Tuning a helical minibinder against an ankyrin repeat protein

We start with a 78-residue minibinder of three helices. Its second and third helices lie against the target, an ankyrin repeat protein from a Candidatus Anoxychlamydiales bacterium.

The target sequence: MSAISSPQSIEKKGLEQAGPIKEFTKLLDSLISDVYNKAEFQKLKSLYNSLPPDLKTKFITHKSKSNDTILHFAAHAKDSIFIDSILRTLPEFEREKCILSSNGYVTPFNIATLTYQDKKAIGNVMLRTLSPYEISGIESNPKNYGWNLDDINPGVYDYAPPILKCPDAYKC

The starting design: NMRRAIKKVQEKVQEFAEREESGDDDEDDEETMEEIAEVMNKISELVRESKDPEEKKELKKMFEILLDLLFMVRRRAN

Backbone model:
Amino acid sequence: MSAISSPQSIEKKGLEQAGPIKEFTKLLDSLISDVYNKAEFQKLKSLYNSLPPDLKTKFITHKSKSNDTILHFAAHAKDSIFIDSILRTLPEFEREKCILSSNGYVTPFNIATLTYQDKKAIGNVMLRTLSPYEISGIESNPKNYGWNLDDINPGVYDYAPPILKCPDAYKC
Amino acid sequence: NMRRAIKKVQEKVQEFAEREESGDDDEDDEETMEEIAEVMNKISELVRESKDPEEKKELKKMFEILLDLLFMVRRRAN
Repeated sequence: MSAISSPQSIEKKGLEQAGPIKEFTKLLDSLISDVYNKAEFQKLKSLYNSLPPDLKTKFITHKSKSNDTILHFAAHAKDSIFIDSILRTLPEFEREKCILSSNGYVTPFNIATLTYQDKKAIGNVMLRTLSPYEISGIESNPKNYGWNLDDINPGVYDYAPPILKCPDAYKC
Repeated sequence: NMRRAIKKVQEKVQEFAEREESGDDDEDDEETMEEIAEVMNKISELVRESKDPEEKKELKKMFEILLDLLFMVRRRAN
């Protein structure tokens, strides 16, 4: 009489783990068609929040077909609490990398600093998770990021190097 | 001057919005995305150059409109 441990149970676990990544990608892809779809964004947030911390890091860096990340949509939604939660899940240097992750057209930081915010400085929500050194690095390369210094705490200006014009980005 | 540059951007933004509202699906979506992105880059430059908070506010509103249009066109292209 052969002992049957259920390989079906193991396969279902594998499918369940693959399922959340596949569902996350599907939700991420669907949000490009309506970035203000609150119901779809809430589903994405709920799925992300249900993940163990180790998987959250993987999902934060995951890109849709169009290279959008969850942080692109969180910035679009102007969800400062969720942005803070996402970034604080990451080690410090990974935070800068995520806020500067381009989808080919814009970064989450571009969205945060170049869209209209009546009373919230969403760019400041991102920057407060970074060291003054990392902020200085962002300021030193303004051509690719669209950074708006007026949205930053005035004290940060004291540590920022001057922005240097470069007539040819390759030669800088 | 800055005011003239803002007006040119406003006209481009209106053209893209009207194009999208017309529902003409025969347009080259990749070319449209590139044109929108070019204007978004120009807005980013103007925001950095402006010293007037009201100009920045106006520019950022236009950037947001273009961002929305870019995402809509990108959906069609995908």

The third helix makes most of the contacts. Along it, the binder's K60 and F63 rest on target L114 and T115, L67 sits against target H76, V106 and I111, and F71 meets target I32, V35 and H76. Binder E64 and R74 form salt bridges with target K78 and D68, respectively. The second helix touches target Y105, L114 and P142. Every structure here, and every gain, loss or tie, is computed rather than measured.

Trial 1 changes A to N at position 37, R to N at position 48 and K to R at position 56. Given these substitutions, the variant is expected to surpass the starting design in binding. Binder N37 stays on target Y105. Position 48 leaves target P142 for Y145 and hydrogen bonds with W147 and N148, while the backbones of binder V47 and S50 also bond to N148. Where K56 only grazed that residue, R56 lies against it and forms a salt bridge with target D151. The gain plausibly comes from securing this polar loop, though we cannot divide the credit. This becomes the running best.

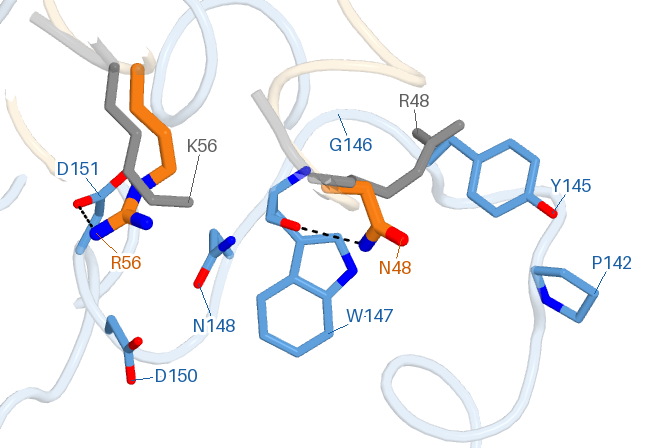
R to N at position 48 and K to R at position 56 near target Y145, W147, N148 and D151, with old side chains gray, new ones orange and target residues blue. These views use one predicted model apiece and draw its polar contacts as dashes; a bond that most other predictions lack is treated as absent in the text.

Trial 2 brings M to L at position 33, F to Y at position 71 and R to K at position 75. The predicted effect on affinity is beneficial. Binder L33 keeps the contact with target Y105, and K75 still touches target S33 but loses arginine's backbone hydrogen bond there and its contact with I32. Y71 retains the ring's packing on target V35 and H76, adds I32 and D68, and hydrogen bonds to target D68, H76 and N103. Tyrosine seems suited to this partly greasy, partly polar site. All three substitutions carry forward.

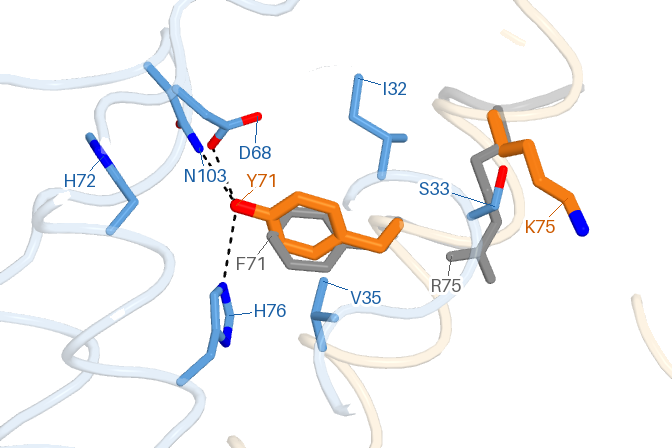
F to Y at position 71 and R to K at position 75, with target I32, S33, V35, D68, H76 and N103.

Trial 3 tries L to N at position 33, Y to L at position 71 and K to G at position 75. Relative to the running best, this is predicted to bind far worse. No reliable pose emerges, so we can only reason from what is removed: a hydrophobic partner for target Y105, the tyrosine's ring and hydroxyl, and the side chain on target S33. Glycine may also loosen the helix.

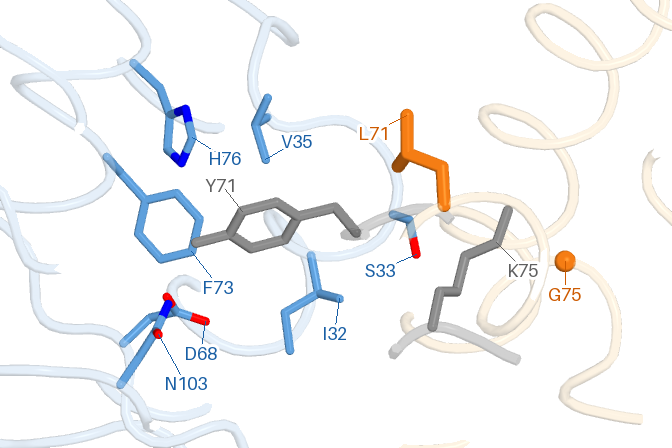
Y to L at position 71 and K to G at position 75, overlaid on the earlier pose near target S33, D68 and H76.

In trial 4, the binder bearing V to I at position 9, R to K at position 56 and L to V at position 67 is modelled to engage the target far less tightly than the running best. Position 9 has no lasting target contact either way. K56 hydrogen bonds to target N148 but loses the salt bridge to D151. The shorter V67 only brushes target H76 and V106 and no longer reaches I111. Either loss could be responsible.

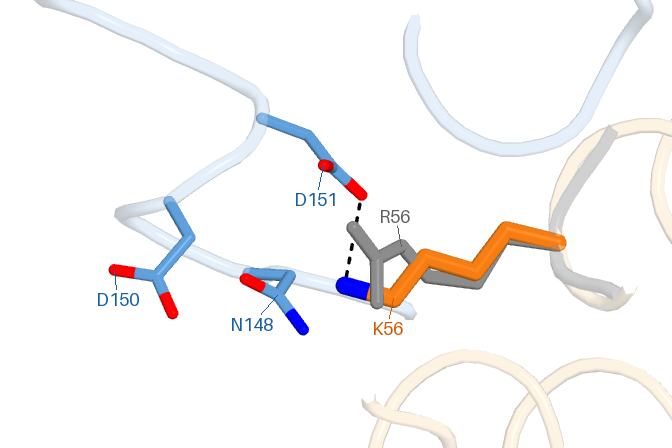
R to K at position 56, with target N148, D150 and D151.

In trial 5, when Q to R at position 10 is introduced, the predicted complex is about as tight as before. Neither residue on this first helix keeps contact with the target, which likely explains the tie. We stay with Q10.

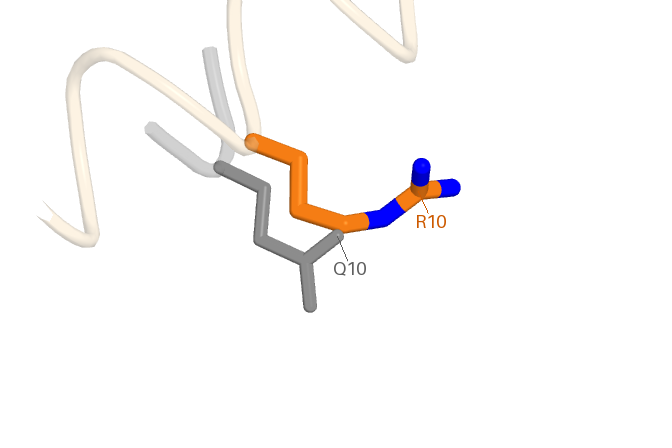
Q to R at position 10, with no target residue close enough to draw.

Trial 6 combines S to G at position 44, L to F at position 67 and K to L at position 75. The prediction is a far looser complex, with no trustworthy pose. Phenylalanine may be too bulky for leucine's place among target H76, V106 and I111. But the binder also loses serine's light touch on target Y145 and G146 and the lysine beside S33, so the cause stays open.

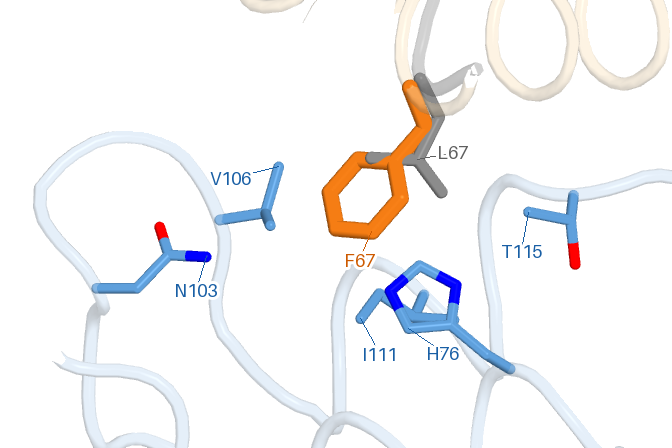
L to F at position 67, overlaid on the earlier pose among target H76, V106 and I111.

Trial 7 changes M to Q at position 40, L to Q at position 67 and R to N at position 74. The variant is expected to fall far short of the running best in binding, and its placement is uncertain. Both glutamines put polar amides where hydrophobic side chains met target V106, only lightly in the case of M40. Asparagine, short and neutral, cannot reproduce the salt bridge from binder R74 to target D68.

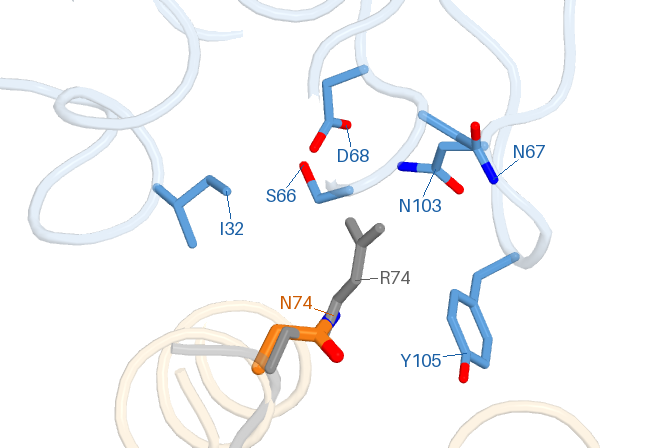
R to N at position 74, overlaid on the earlier pose near target S66, D68 and Y105.

Trial 8 makes one substitution, N to Y at position 78. Its computed effect on affinity is favorable. The asparagine at the binder's tip scarcely reached target S66, whereas tyrosine lies against I32, K65 and S66, and binder K75 now touches target I32 too. The broad ring appears to cover more surface at the rim. Y78 joins the running best.

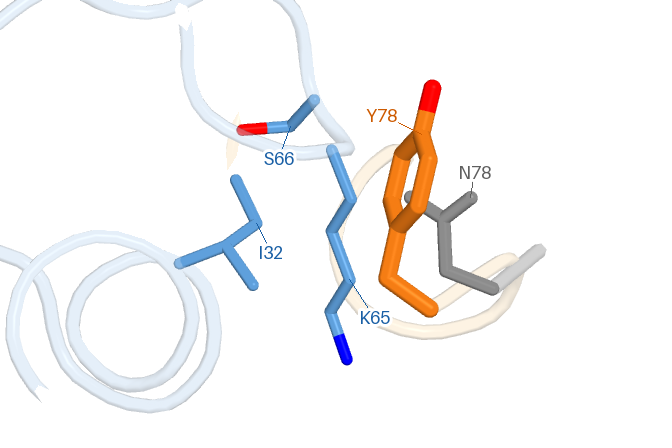
N to Y at position 78, with target I32, K65 and S66.

Trial 9 tries L to W at position 33. Relative to the running best, it is predicted to bind much worse. Tryptophan touches target Y105 just as leucine does, so the local contacts do not explain this. Farther along, binder V47 loses target L114 and its backbone bond to N148, while new contacts form with target G146 and W147. Perhaps the large ring shifts how the second helix sits.

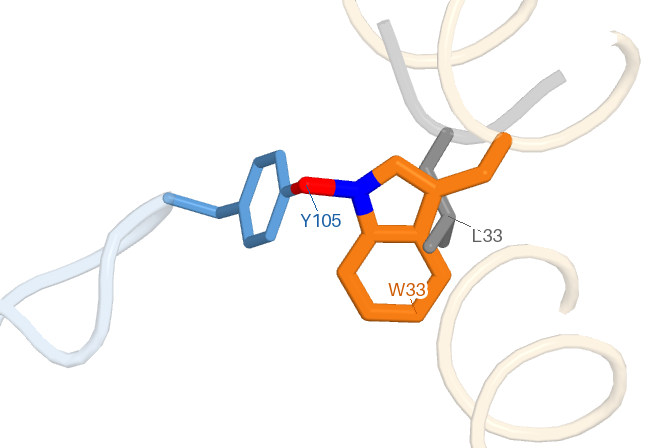
L to W at position 33, beside target Y105.

In trial 10, the binder bearing K to A at position 60, E to Q at position 64 and K to D at position 75 is modelled to hold the target far less tightly. In the running best, K60 bonds to the backbone of target T113, lies across L114 to Y116 and pairs with D151. Alanine keeps only the packing on T115 and Y116. Q64 trades the salt bridge with target K78 for a hydrogen bond to Y36, and D75 bonds to target S33 but leaves I32. Losing K60 is a plausible cause, though it is not isolated.

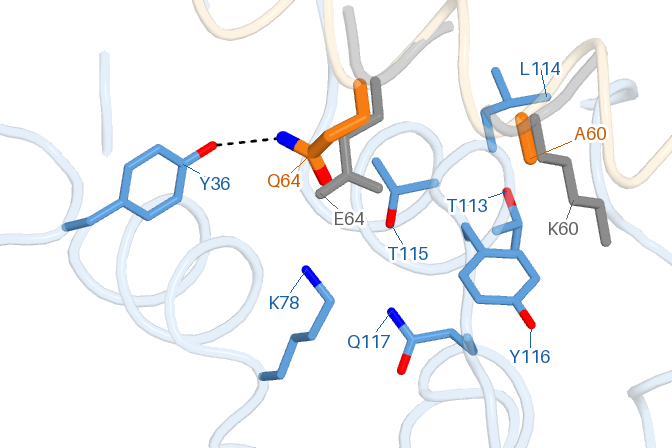
K to A at position 60 and E to Q at position 64, with target Y36, K78 and T113 to Y116.

In trial 11, when K to R at position 75 restores the starting residue, the predicted binding is essentially unchanged. Both side chains lie on target I32 and S33, and arginine's extra bond to the S33 backbone brings no evident benefit. This suggests that position 75 contributed little to the gain in trial 2. K75 stays.

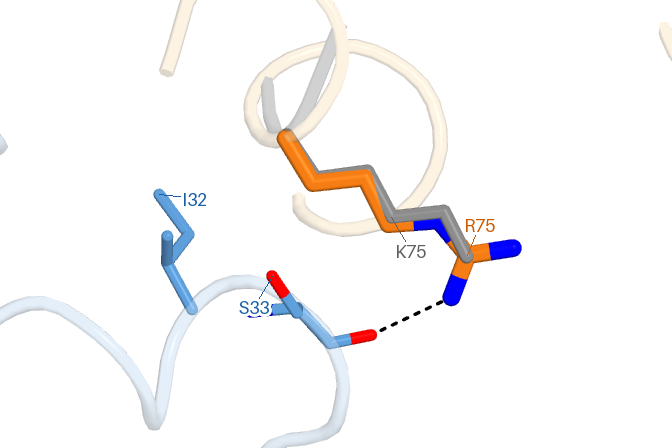
K to R at position 75, with target I32 and S33.

Trial 12 combines R to V at position 56, F to D at position 63 and Y to S at position 71. The forecast is far looser binding, without a dependable pose. Valine cannot pair with target D151, aspartate brings charge to the hydrophobic target L114, and serine keeps a hydroxyl but lacks the ring that carries it toward target D68, H76 and N103. Any of these could matter.

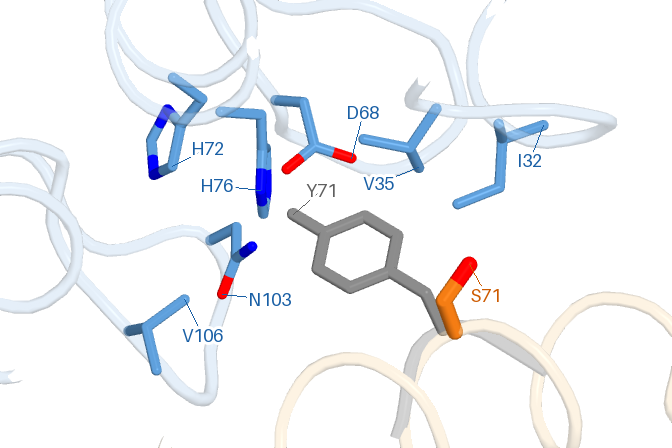
Y to S at position 71, overlaid on the earlier pose near target D68, H76 and N103.

Trial 13 changes E to R at position 64. Given this charge reversal, the variant is expected to roughly equal the running best in binding. The salt bridge with target K78 disappears, but arginine still rests on T115 and hydrogen bonds to it and to Y36. That bridge therefore looks replaceable, which points toward positions 60 and 75 in trial 10. We keep E64.

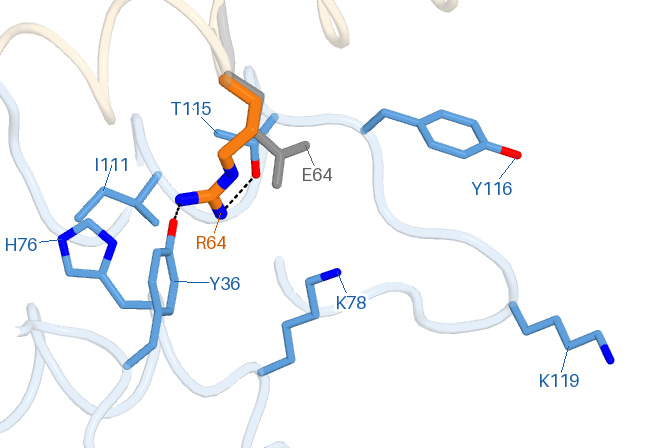
E to R at position 64, with target Y36, K78 and T115.

Trial 14 brings S to F at position 44, K to M at position 61 and L to K at position 67. The predicted effect on affinity is strongly detrimental, and no convincing pose is found. Phenylalanine cannot make the serine's hydrogen bonds to the backbone of target Y145 and G146. Methionine might still pack on target Y116, but K67 would bring a charge against target V106 and I111, which is likely costly.

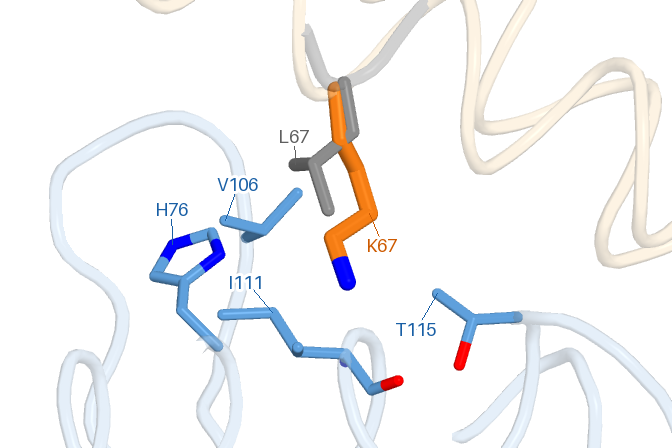
L to K at position 67, overlaid on the earlier pose among target H76, V106 and I111.

Trial 15 tries Y to F at position 71. Relative to the running best, it is predicted to bind worse. The ring stays on target I32 and V35, but loses the hydrogen bonds to target D68, H76 and N103 and the packing on D68 and H76. Only a hydroxyl is removed, so we can infer that it matters, and that it helped in trial 2.

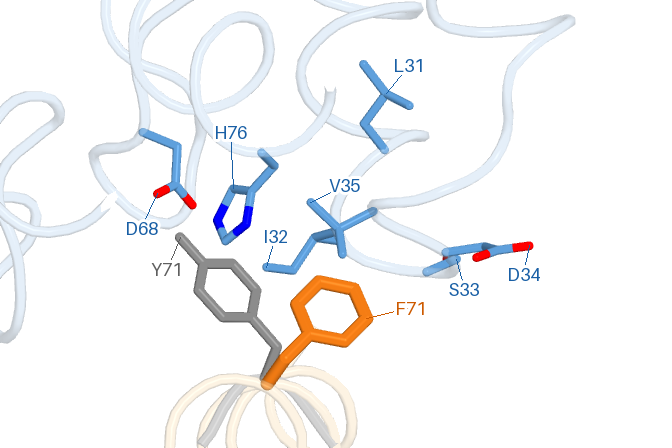
Y to F at position 71, with target I32, V35, D68 and H76.

In trial 16, the binder bearing E to D at position 45, R to K at position 56 and R to M at position 74 is modelled to engage the target far more weakly, with no settled pose. Aspartate shortens the side chain that rests on target Y145, and lysine did not bridge to target D151 earlier. Methionine can replace neither the salt bridge from binder R74 to target D68 nor its bond to the S66 backbone. Their separate effects remain unknown.

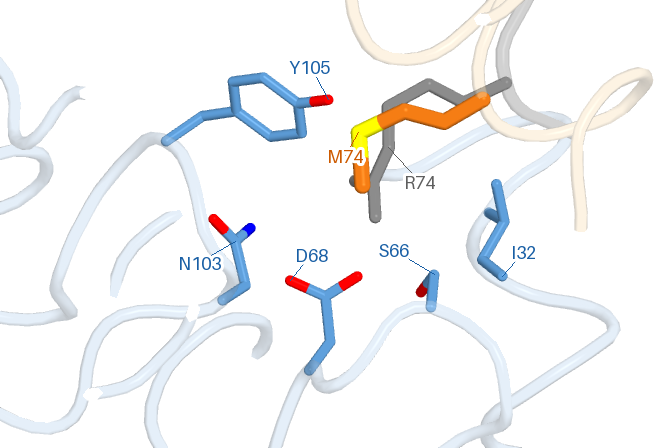
R to M at position 74, overlaid on the earlier pose near target S66, D68 and Y105.

In trial 17, when F to Y at position 63 is introduced, the predicted complex is about as stable as the running best. Both rings pack on target L114, and this hydroxyl gains no hydrogen bond, which may be why it adds nothing. F63 stays.

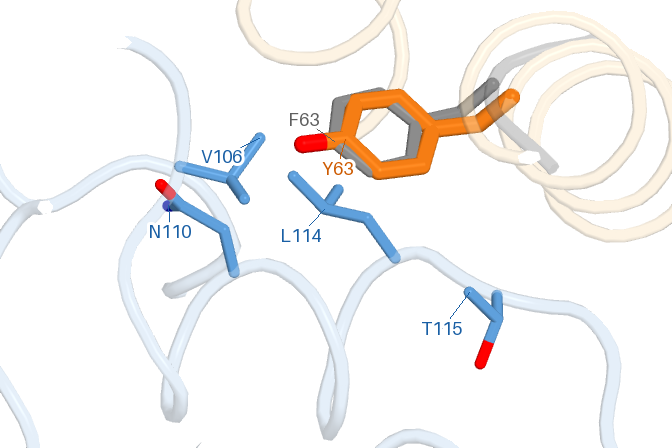
F to Y at position 63, with target V106, N110, L114 and T115.

The overall best is the design from trial 8, predicted to bind far better than the start, with a confidently modelled interface. It carries L33, N37, N48, R56, Y71, K75 and Y78.

Its sequence: NMRRAIKKVQEKVQEFAEREESGDDDEDDEETLEEINEVMNKISELVNESKDPEERKELKKMFEILLDLLYMVRKRAY

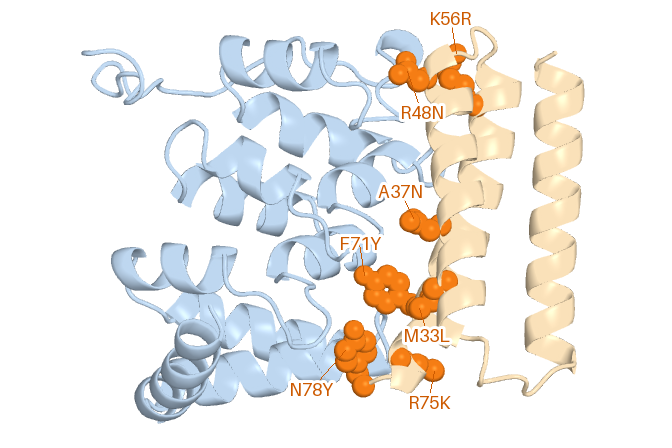
The whole final complex, with the target pale blue, the binder pale orange and side chains that differ from the start as orange spheres.

So what does this target want? The predictions most clearly favor tyrosine at binder position 71, with its ring on target I32 and V35 and its hydroxyl among D68, H76 and N103, and another tyrosine at 78 to cover the rim. At 33, against target Y105, they favor leucine over bulky tryptophan.

On the evidence of grouped substitutions only, they also favor leucine at 67 against target H76, V106 and I111, arginine at 74 for target D68, and R56 and K60 for target D151, with S44 and N48 along the target's Y145 to N148 loop. There is room for F or Y at 63, E or R at 64, and K or R at 75. The predictions argue against changing the size or polarity of position 67, stripping the ring or hydroxyl from 71, and removing the long, positive side chains that reach the target's aspartates.